The starting design is a 120-residue nanobody that rests all three of its CDR loops against a DUF4430 domain-containing protein, covering part of a helix and a nearby strand.

Target sequence: MRSSLFFALFSALVASVQSQSVKVTLEIDGKDFTGTIPITTGPRPVFDGTLCDAGSNSATPTTALVDASDKFEFNVQSHYDEALKDFIITAIDVDEADSAYQWNIYVNNALITNGGCHVAVTGGDQVKFALEPIQ

Starting nanobody: EVQLVESGGGLVQPGGSLTLSCAASGSGASIKVMAWYRQAPGKKRELVAEITGRMVTEYMDSVKGRFTISRDNAKNSVYLQMNSLRAEDTAVYYCAAQAIIRRRITPPHWGQGTLVTVSS

Predicted starting complex, target first:
């Protein structure tokens, strides 16, 4: 049940909501690759085409990372984890996760325990990806 | 370290045009993003337009269709073509750049600014 008239009406309502792009500060805290990037980001497909929107048409930590990677031309690798139902970051540029270190995600200095596509971010938020020892 | 030198500001009539230029230099720098910001007296500095090394552009809404950002990667230079200028475009315009130097994404580097005045 997806008529073109139904999609047209949905598109108008979605157009009003599509102004959910926000400006965040992204920090990358790797071993060898670091930086702080102001980035405008919003809901979008990531990696394999999966929509990353926190289930609410929102910007997320992962959309910020992917948008920054396009803008600054650095590599991001991930693996989809079925238990988490989200992507786990396995590399940012030269810095790879391994048996001793993992990429942790923080929003306003709070470690997130869901995946980076399950957390909404808003304008002015501080988002950090840090390569840290596995506890 | 990245160094930025702007030029091209001046006095122009409403409806007129100007081109701003900015050259970036720096030892070991890979310039990834170049941008123009502006600041009118008593107001916050705001992004006008930005361009990536792959020529992906973004503009503030009020300048879309009037301003065009472009870049020459061989010269590490960025340009802002400003057409159909309005009094509200009066501001100091700043060139900005971010680079990767020794695997670090730098904070934004800023030029000295160039004044654009749109006035009869």
């Amino acid at each position: 049940m997806r008529s073109s008239l139904f999609f047209a009406l949905f598109s108008a309502l979605v157009a009003s909501v599509q102004s959910q792009s926000v400006k965040v500060t992204l920090e990358i805290d790797g071993k060898d690759f670091t930086g702080t990037i102001p980035i405008t980001t919003g809901p979008r497909p990531v990696f394999d085409g999966t929509l990353c929107d926190a289930g609410s048409n929102s910007a997320t930590p992962t959309t910020a990372l992917v948008d920054a990677s396009d803008k600054f031309e650095f590599n991001v690798q991930s693996h989809y984890d079925e238990a988490l139902k989200d992507f786990i970051i396995t590399a940012i540029d030269v810095d790879e996760a391994d048996s001793a270190y993992q990429w942790n995600i923080y929003v306003n200095n709070a470690l997130i325990t869901n995946g980076g596509c399950h957390v909404a971010v808003t304008g002015g938020d501080q988002v950090k990806f840090a390569l840290e020892p596995i506890q | 370290e990245v160094q930025l030198v702007e030029s091209g500001g001046g006095l122009v009539q409403p409806g007129g045009s100007l081109t701003l230029s900015c050259a970036a230099s720096g030892s070991g720098a890979s310039i990834k993003v170049m941008a123009w910001y502006r600041q009118a007296p008593g107001k916050k500095r705001e992004l006008v337009a930005e361009i990536t090394g792959r020529m992906v552009t973004e503009y503030m809404d009020s300048v879309k269709g009037r301003f065009t950002i472009s870049r020459d990667n061989a010269k590490n230079s960025v340009y802002l073509q400003m057409n159909s200028l309005r009094a509200e475009d009066t501001a100091v315009y700043y060139c900005a750049a971010q680079a990767i130097i020794r695997r670090r994404i730098t904070p934004p580097h800023w030029g000295q600014g160039t004044l654009v005045t749109v006035s009869s």

Every structure and binding effect here comes from a computer prediction rather than a measurement. Residues are numbered sequentially along each chain, not by an antibody scheme.

Around the helix, the binder's Lys32, Val33 and Gln98 gather against target Phe72, and Val33 also touches target Lys71. Binder Glu50 forms a salt bridge with that lysine, while binder Lys32 and Arg54 both pair with target Glu73. In CDR3, Arg103 and Ile105 make backbone-to-backbone hydrogen bonds with target Thr34. Arg103 also leans on target Asp32, and Ile105 sits among target Phe33, Ile37, Phe72 and Phe74.

Each round makes one swap in the binder and compares the result with the current lead, the best design so far.

Round 1: is p.Val56Thr a gain, a loss or neutral for binding?

Prediction: neutral. This CDR2 position has no steady contact with the target as either valine or threonine, so trading a methyl group for a hydroxyl probably has little to act on. The starting design remains the lead.

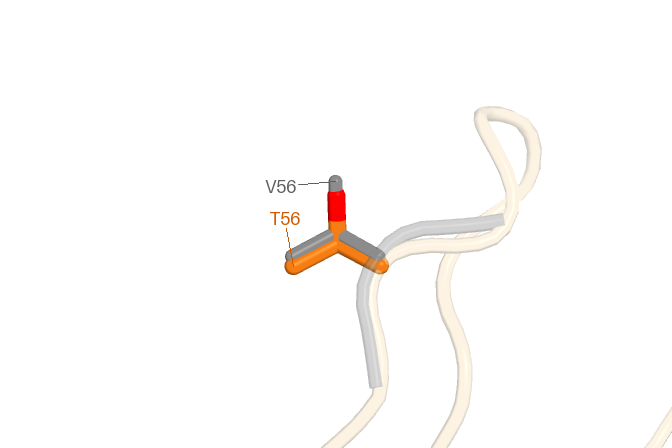
The p.Val56Thr swap, with the old side chain gray and the new one orange; target residues, blue in close-ups, are too distant to appear here. The close-ups each come from a single predicted structure, whose polar contacts are dashed; some don't hold up in repeat predictions, and the text doesn't count them.

Round 2: if we make p.Lys32His, do we lose affinity?

Prediction: yes, affinity falls. Histidine at this CDR1 position still lies against target Phe72, but the salt bridge to target Glu73 disappears. Histidine is shorter than lysine and mostly uncharged, a likely reason for the loss. A new contact between binder Ile100 and target Phe33 does not make up for it.

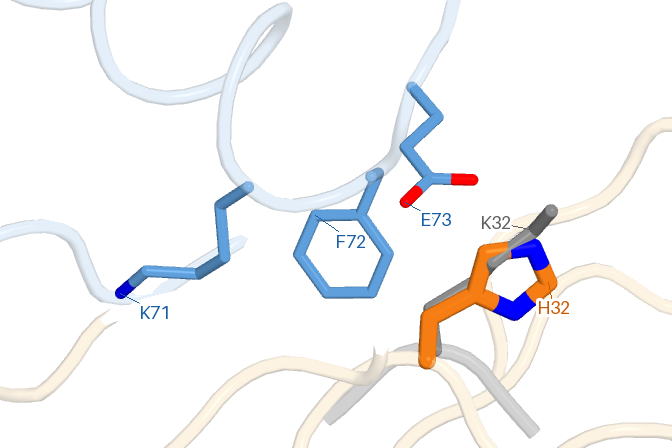
The p.Lys32His swap beside target Lys71, Phe72 and Glu73.

Round 3: keep or toss p.Thr52Asp, binding-wise?

Prediction: keep; binding improves, and Asp52 joins the lead. Like threonine, it only grazes target Lys71, though a negative charge may suit that positive neighbor. The visible changes lie elsewhere. Binder Arg54 leaves target Glu73 to rest on target Asp70 and hydrogen-bond to its backbone, binder Glu58 gains a hydrogen bond to target Thr40, and binder Ile105 loses target Phe74. The benefit may come indirectly, from how CDR2 settles.

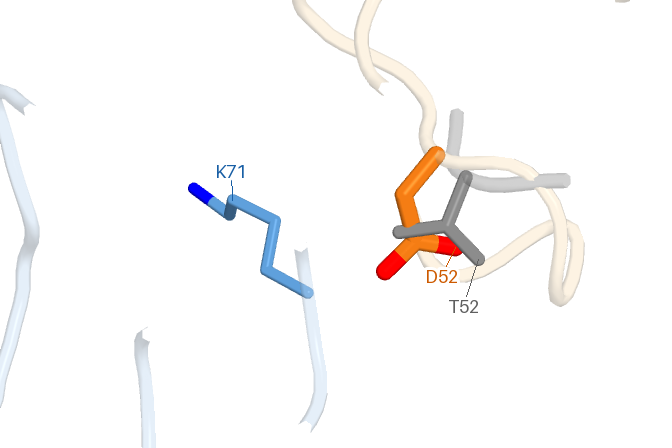
The p.Thr52Asp swap beside target Lys71.

Round 4: does p.Gly53Ala count as a gain, a loss or neutral?

Prediction: neutral. Glycine and alanine both just brush target Glu73 from CDR2. There seems to be room for the added methyl group, but it makes no new contact, and the lead keeps glycine.

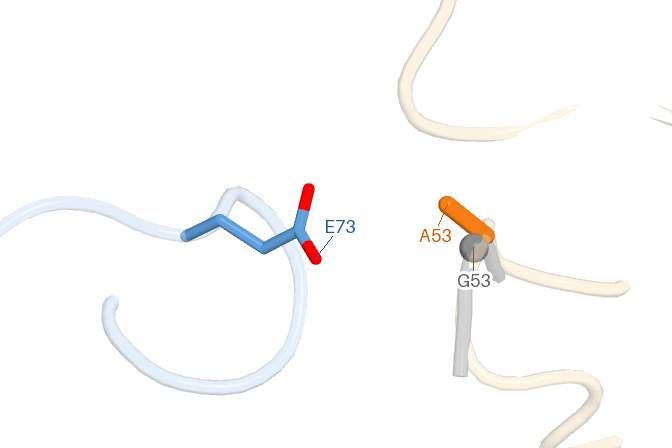
The p.Gly53Ala swap near target Glu73.

Round 5: does p.Lys32Val cost us affinity?

Prediction: yes, affinity falls sharply. Valine preserves the contact with target Phe72 but has no charge to offer target Glu73, again suggesting that the salt bridge matters. Elsewhere, binder Tyr37 gains a hydrogen bond to target Lys23, and binder Ile105 trades target Gly35 for Phe74, without rescuing the design.

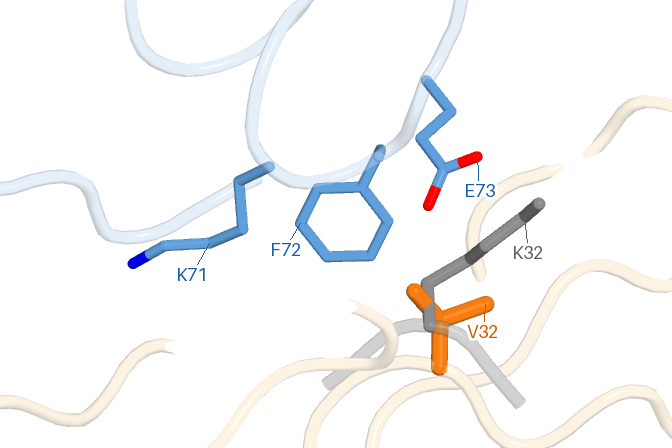
The p.Lys32Val swap with target Lys71, Phe72 and Glu73.

Round 6: is p.Glu58His one to keep or toss?

Prediction: toss; binding worsens. In the current lead, this CDR2 glutamate hydrogen-bonds to target Thr40, whereas histidine finds no lasting partner. Losing that bond is the simplest explanation, even though binder Arg103 picks up a contact with target Phe33.

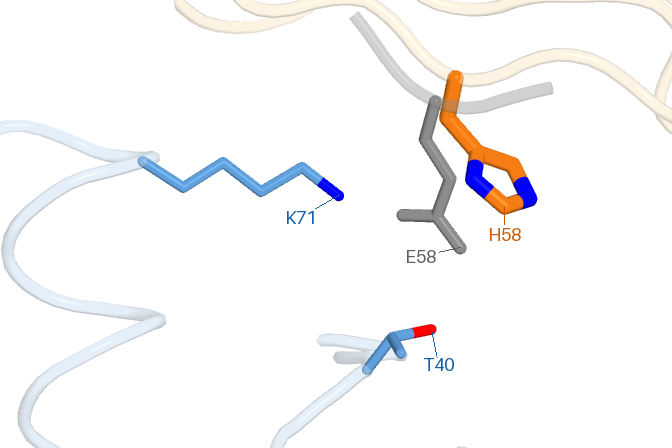
The p.Glu58His swap with target Thr40 and Lys71.

Round 7: gain, loss or neutral for p.Ile100Tyr?

Prediction: a loss. This CDR3 isoleucine only skims target Phe33 and Phe72. Tyrosine presses against Phe33 and hydrogen-bonds to target Asp93, while binder Ile105 exchanges target Gly35 for Phe74. The interface looks richer, so the contacts do not explain the decline.

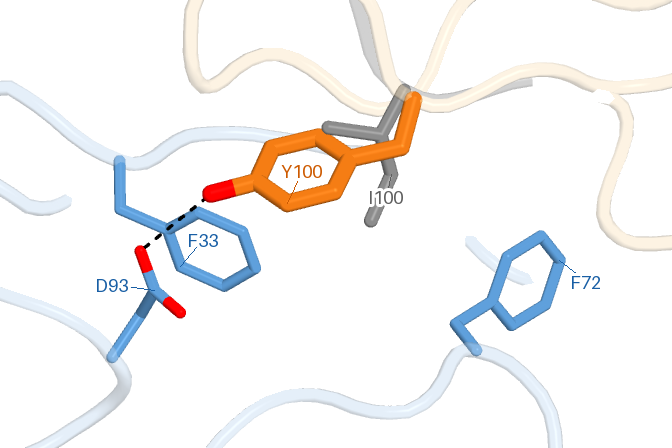
The p.Ile100Tyr swap among target Phe33, Phe72 and Asp93.

Round 8: if we make p.Asp52Gln, does affinity drop?

Prediction: yes, and by a lot. Glutamine does more locally than aspartate, lying against target Lys71 and hydrogen-bonding to the backbone of target Asp70 and Lys71. But binder Arg54 lets go of Asp70, binder Glu58 loses target Thr40, and binder Ile105 regains target Phe74, undoing much of the rearrangement in round 3. The longer, neutral side chain may win its own contacts at its neighbors' expense.

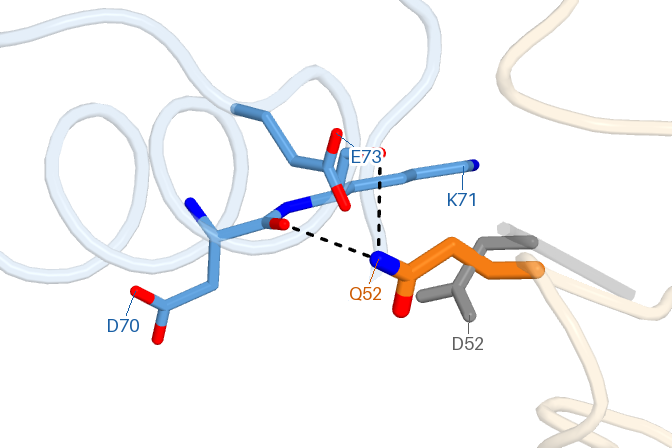
The p.Asp52Gln swap with target Asp70, Lys71 and Glu73.

Round 9: for binding, should we keep or toss p.Val33Trp?

Prediction: toss; binding worsens greatly. This CDR1 valine fits against both Lys71 and Phe72 on the target helix. Tryptophan retains only Phe72, and the bond from binder Glu58 to target Thr40 also goes. The large ring is probably too bulky to let the surfaces sit as before.

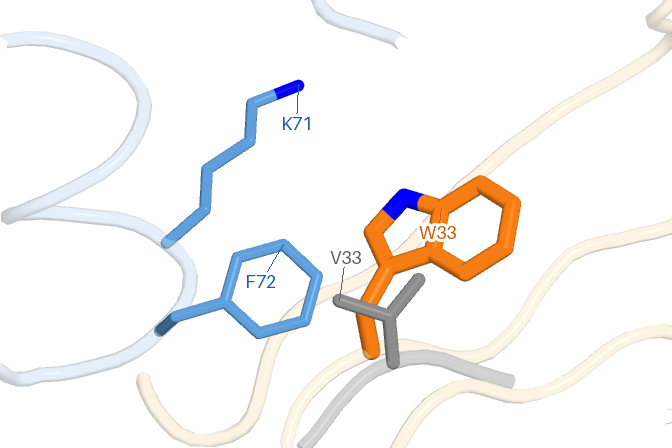
The p.Val33Trp swap beside target Lys71 and Phe72.

Round 10: how should we label p.Arg103Gly: gain, loss or neutral?

Prediction: a gain, and Gly103 is carried forward. Going into this round, the CDR3 arginine rests on target Val94 and no longer has its original backbone hydrogen bond with target Thr34. Glycine restores that bond, perhaps because its flexibility helps the loop line up with the strand. Binder Arg54 also gains a salt bridge to target Asp70 and binder Ile100 settles onto target Phe33, while binder Gln98 loses a hydrogen bond to the backbone of target Thr36.

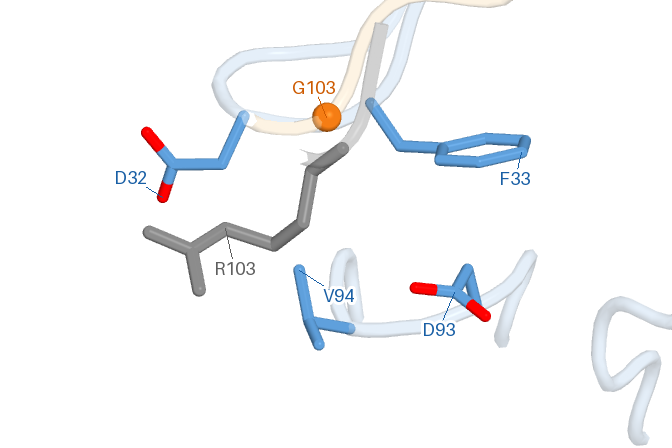
The p.Arg103Gly swap with target Asp32, Phe33, Asp93 and Val94.

Round 11: do we lose affinity with p.Glu50Asp?

Prediction: no, affinity is about the same. The shorter acid preserves this CDR2 salt bridge to target Lys71. Binder Glu58 now pairs with that lysine too, and binder Ile105 reaches target Phe74, with no clear net benefit. Either acid appears to serve, and the lead retains Glu50.

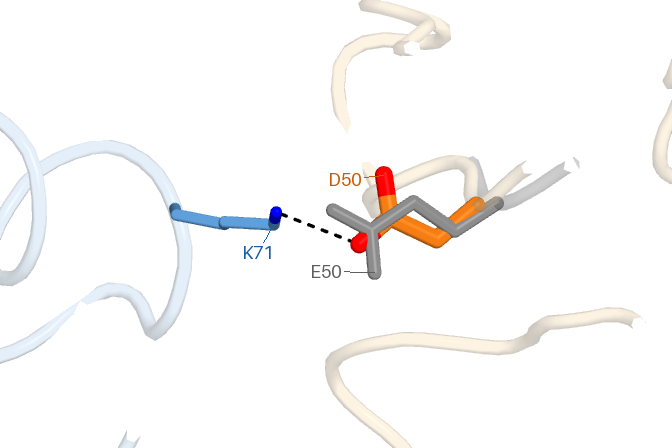
The p.Glu50Asp swap near target Lys71.

Round 12: keep or toss p.Ile105Leu?

Prediction: toss; binding becomes much worse. Leucine holds on to the backbone bond with target Thr34 and the contacts with target Phe33, Ile37 and Phe72, but loses Gly35. Binder Arg54 also loses its salt bridge to target Asp70, and binder Glu58 and Ile100 come away from target Thr40 and Phe33, respectively. Moving the side chain's branch by one carbon may shift how the whole nanobody sits.

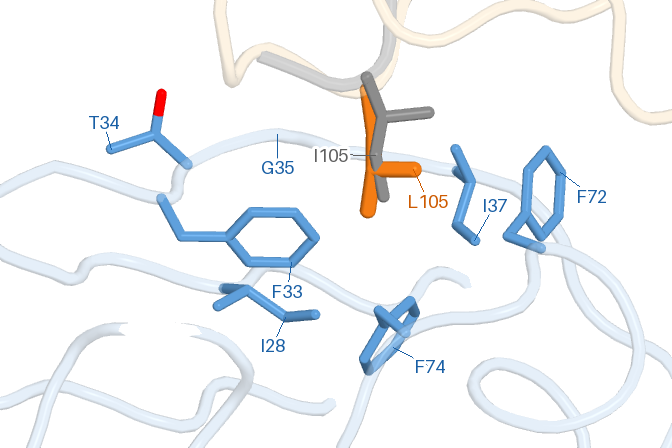
The p.Ile105Leu swap among target Ile28, Phe33, Thr34, Gly35, Ile37, Phe72 and Phe74.

Round 13: is p.Gly53Arg a gain, a loss or neutral?

Prediction: a gain, so Arg53 enters the lead. Where glycine hardly reaches target Glu73, arginine lies along it and forms a salt bridge. Binder Ile105 also gains target Phe74. Since alanine made no real difference here in an earlier lead, reach and positive charge are the likely advantages. Glu73 again has a second positive partner, as it did before binder Arg54 moved away.

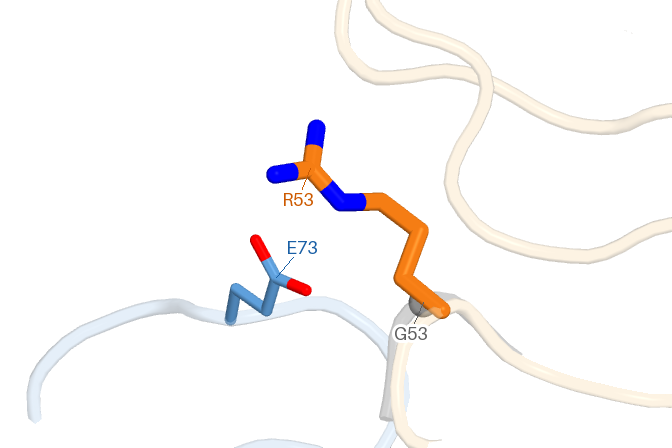
The p.Gly53Arg swap near target Glu73.

Round 14: if we make p.Val33Tyr, do we lose affinity?

Prediction: yes, affinity falls steeply. Tyrosine touches target Lys71 and Phe72 just as valine does, but CDR3 changes its grip. Binder Ile100 loses Phe72 and binder Ile105 loses target Phe74, while binder Gln98 regains its bond to the backbone of target Thr36. As with tryptophan, extra bulk may disturb the surrounding fit.

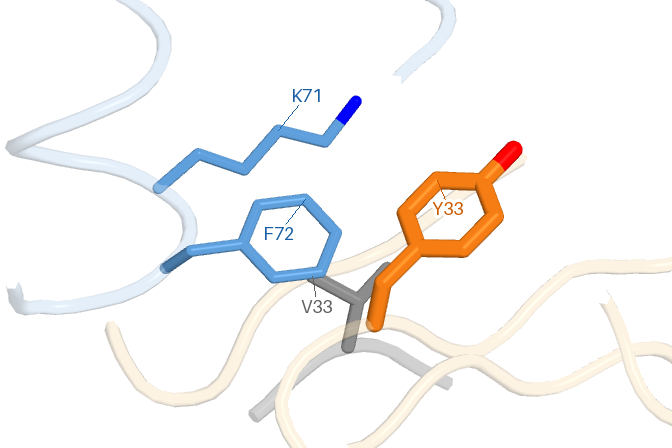
The p.Val33Tyr swap beside target Lys71 and Phe72.

Round 15: on the current lead, is p.Lys32His a keep or a toss?

Prediction: toss; binding worsens again. This time histidine touches both Phe72 and Glu73 on the target and hydrogen-bonds to the Phe72 backbone. Those contacts apparently cannot replace lysine's salt bridge, even with binder Arg53 now paired to the same glutamate.

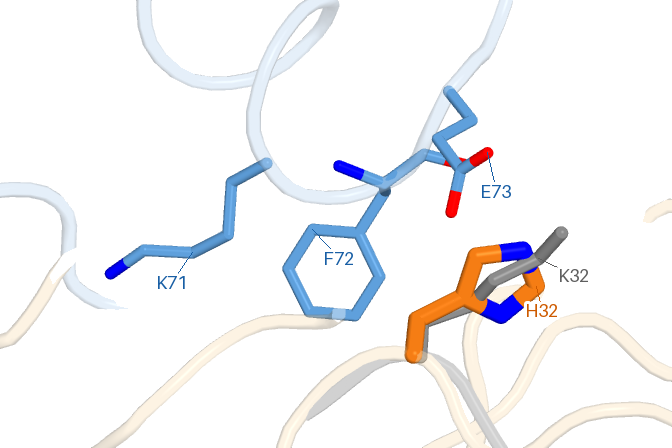
The p.Lys32His swap with target Lys71, Phe72 and Glu73.

Round 16: gain, loss or neutral for p.Val33Lys?

Prediction: a large loss. The variant cannot be placed reliably on the target, so there are no new contacts to interpret. Valine sits against target Lys71 and Phe72, and a long, positive side chain plausibly fits poorly in a tight space beside another lysine.

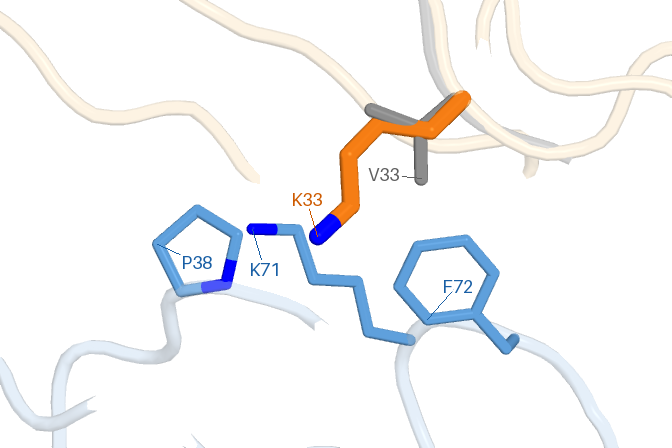
The p.Val33Lys variant laid onto the earlier design's pose, with target Pro38, Lys71 and Phe72.

Round 17: does p.Ile105Val cost affinity?

Prediction: yes, affinity falls. Valine keeps the backbone bond to target Thr34 and still meets target Gly35, Ile37 and Phe72, but with one carbon fewer it loses target Phe33 and Phe74. It shares isoleucine's branching near the backbone, which may be why this setback is milder than leucine's.

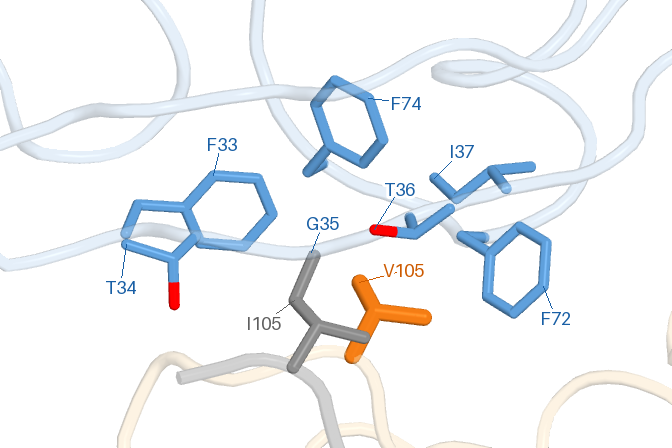
The p.Ile105Val swap among target Phe33, Thr34, Gly35, Thr36, Ile37, Phe72 and Phe74.

Round 18: keep or toss p.Lys32Arg, binding-wise?

Prediction: toss; binding worsens. Arginine keeps the positive charge and the contact with target Phe72, yet it hydrogen-bonds to the backbone of target Phe72 and Glu73 instead of forming the salt bridge. Binder Ile100 also slips off target Phe33 and Phe72. Every replacement tried for Lys32 loses that bridge, suggesting that the placement of the charge matters as well as its sign.

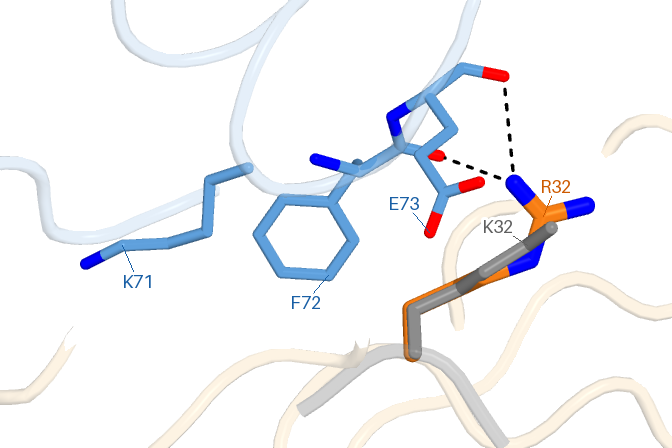
The p.Lys32Arg swap beside target Lys71, Phe72 and Glu73.

The best design overall is the lead from round 13, p.Thr52Asp + p.Gly53Arg + p.Arg103Gly. It is predicted to bind far better than the start, and its interface is modelled with confidence.

Final nanobody: EVQLVESGGGLVQPGGSLTLSCAASGSGASIKVMAWYRQAPGKKRELVAEIDRRMVTEYMDSVKGRFTISRDNAKNSVYLQMNSLRAEDTAVYYCAAQAIIRGRITPPHWGQGTLVTVSS

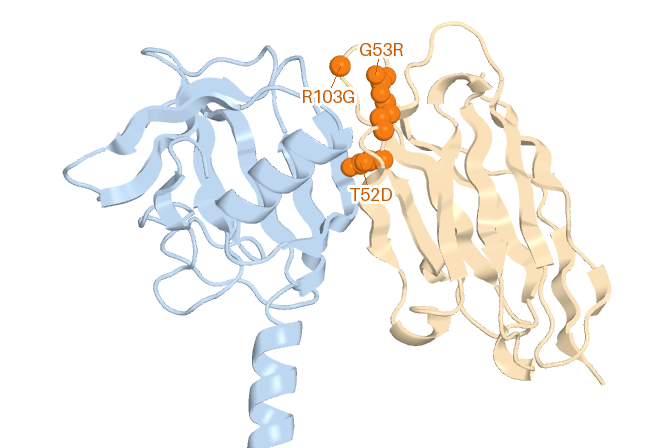
The whole final complex, with the target pale blue, the binder pale orange and side chains that differ from the start shown as orange spheres.

For this target, the predictions favor a closely fitted hydrophobic center with charged partners around it. Binder position 105 does best as isoleucine, reaching target Phe33, Gly35, Ile37, Phe72 and Phe74, and binder position 33 as a compact valine against target Lys71 and Phe72. Binder Ile100 and Gln98 add to the packing around Phe72, while glycine at 103 joins Ile105 in backbone bonding to target Thr34.

Around that center, the predictions favor binder Lys32 and Arg53 facing target Glu73, either acid at binder position 50 facing target Lys71, and binder Glu58 bonding to target Thr40. They also prefer a short aspartate at binder position 52, which seems to help Arg54 settle on target Asp70. They argue against aromatic or long, charged side chains at binder position 33, glutamine at 52, histidine at 58 and tyrosine at 100, and against even conservative replacements for Lys32 and Ile105.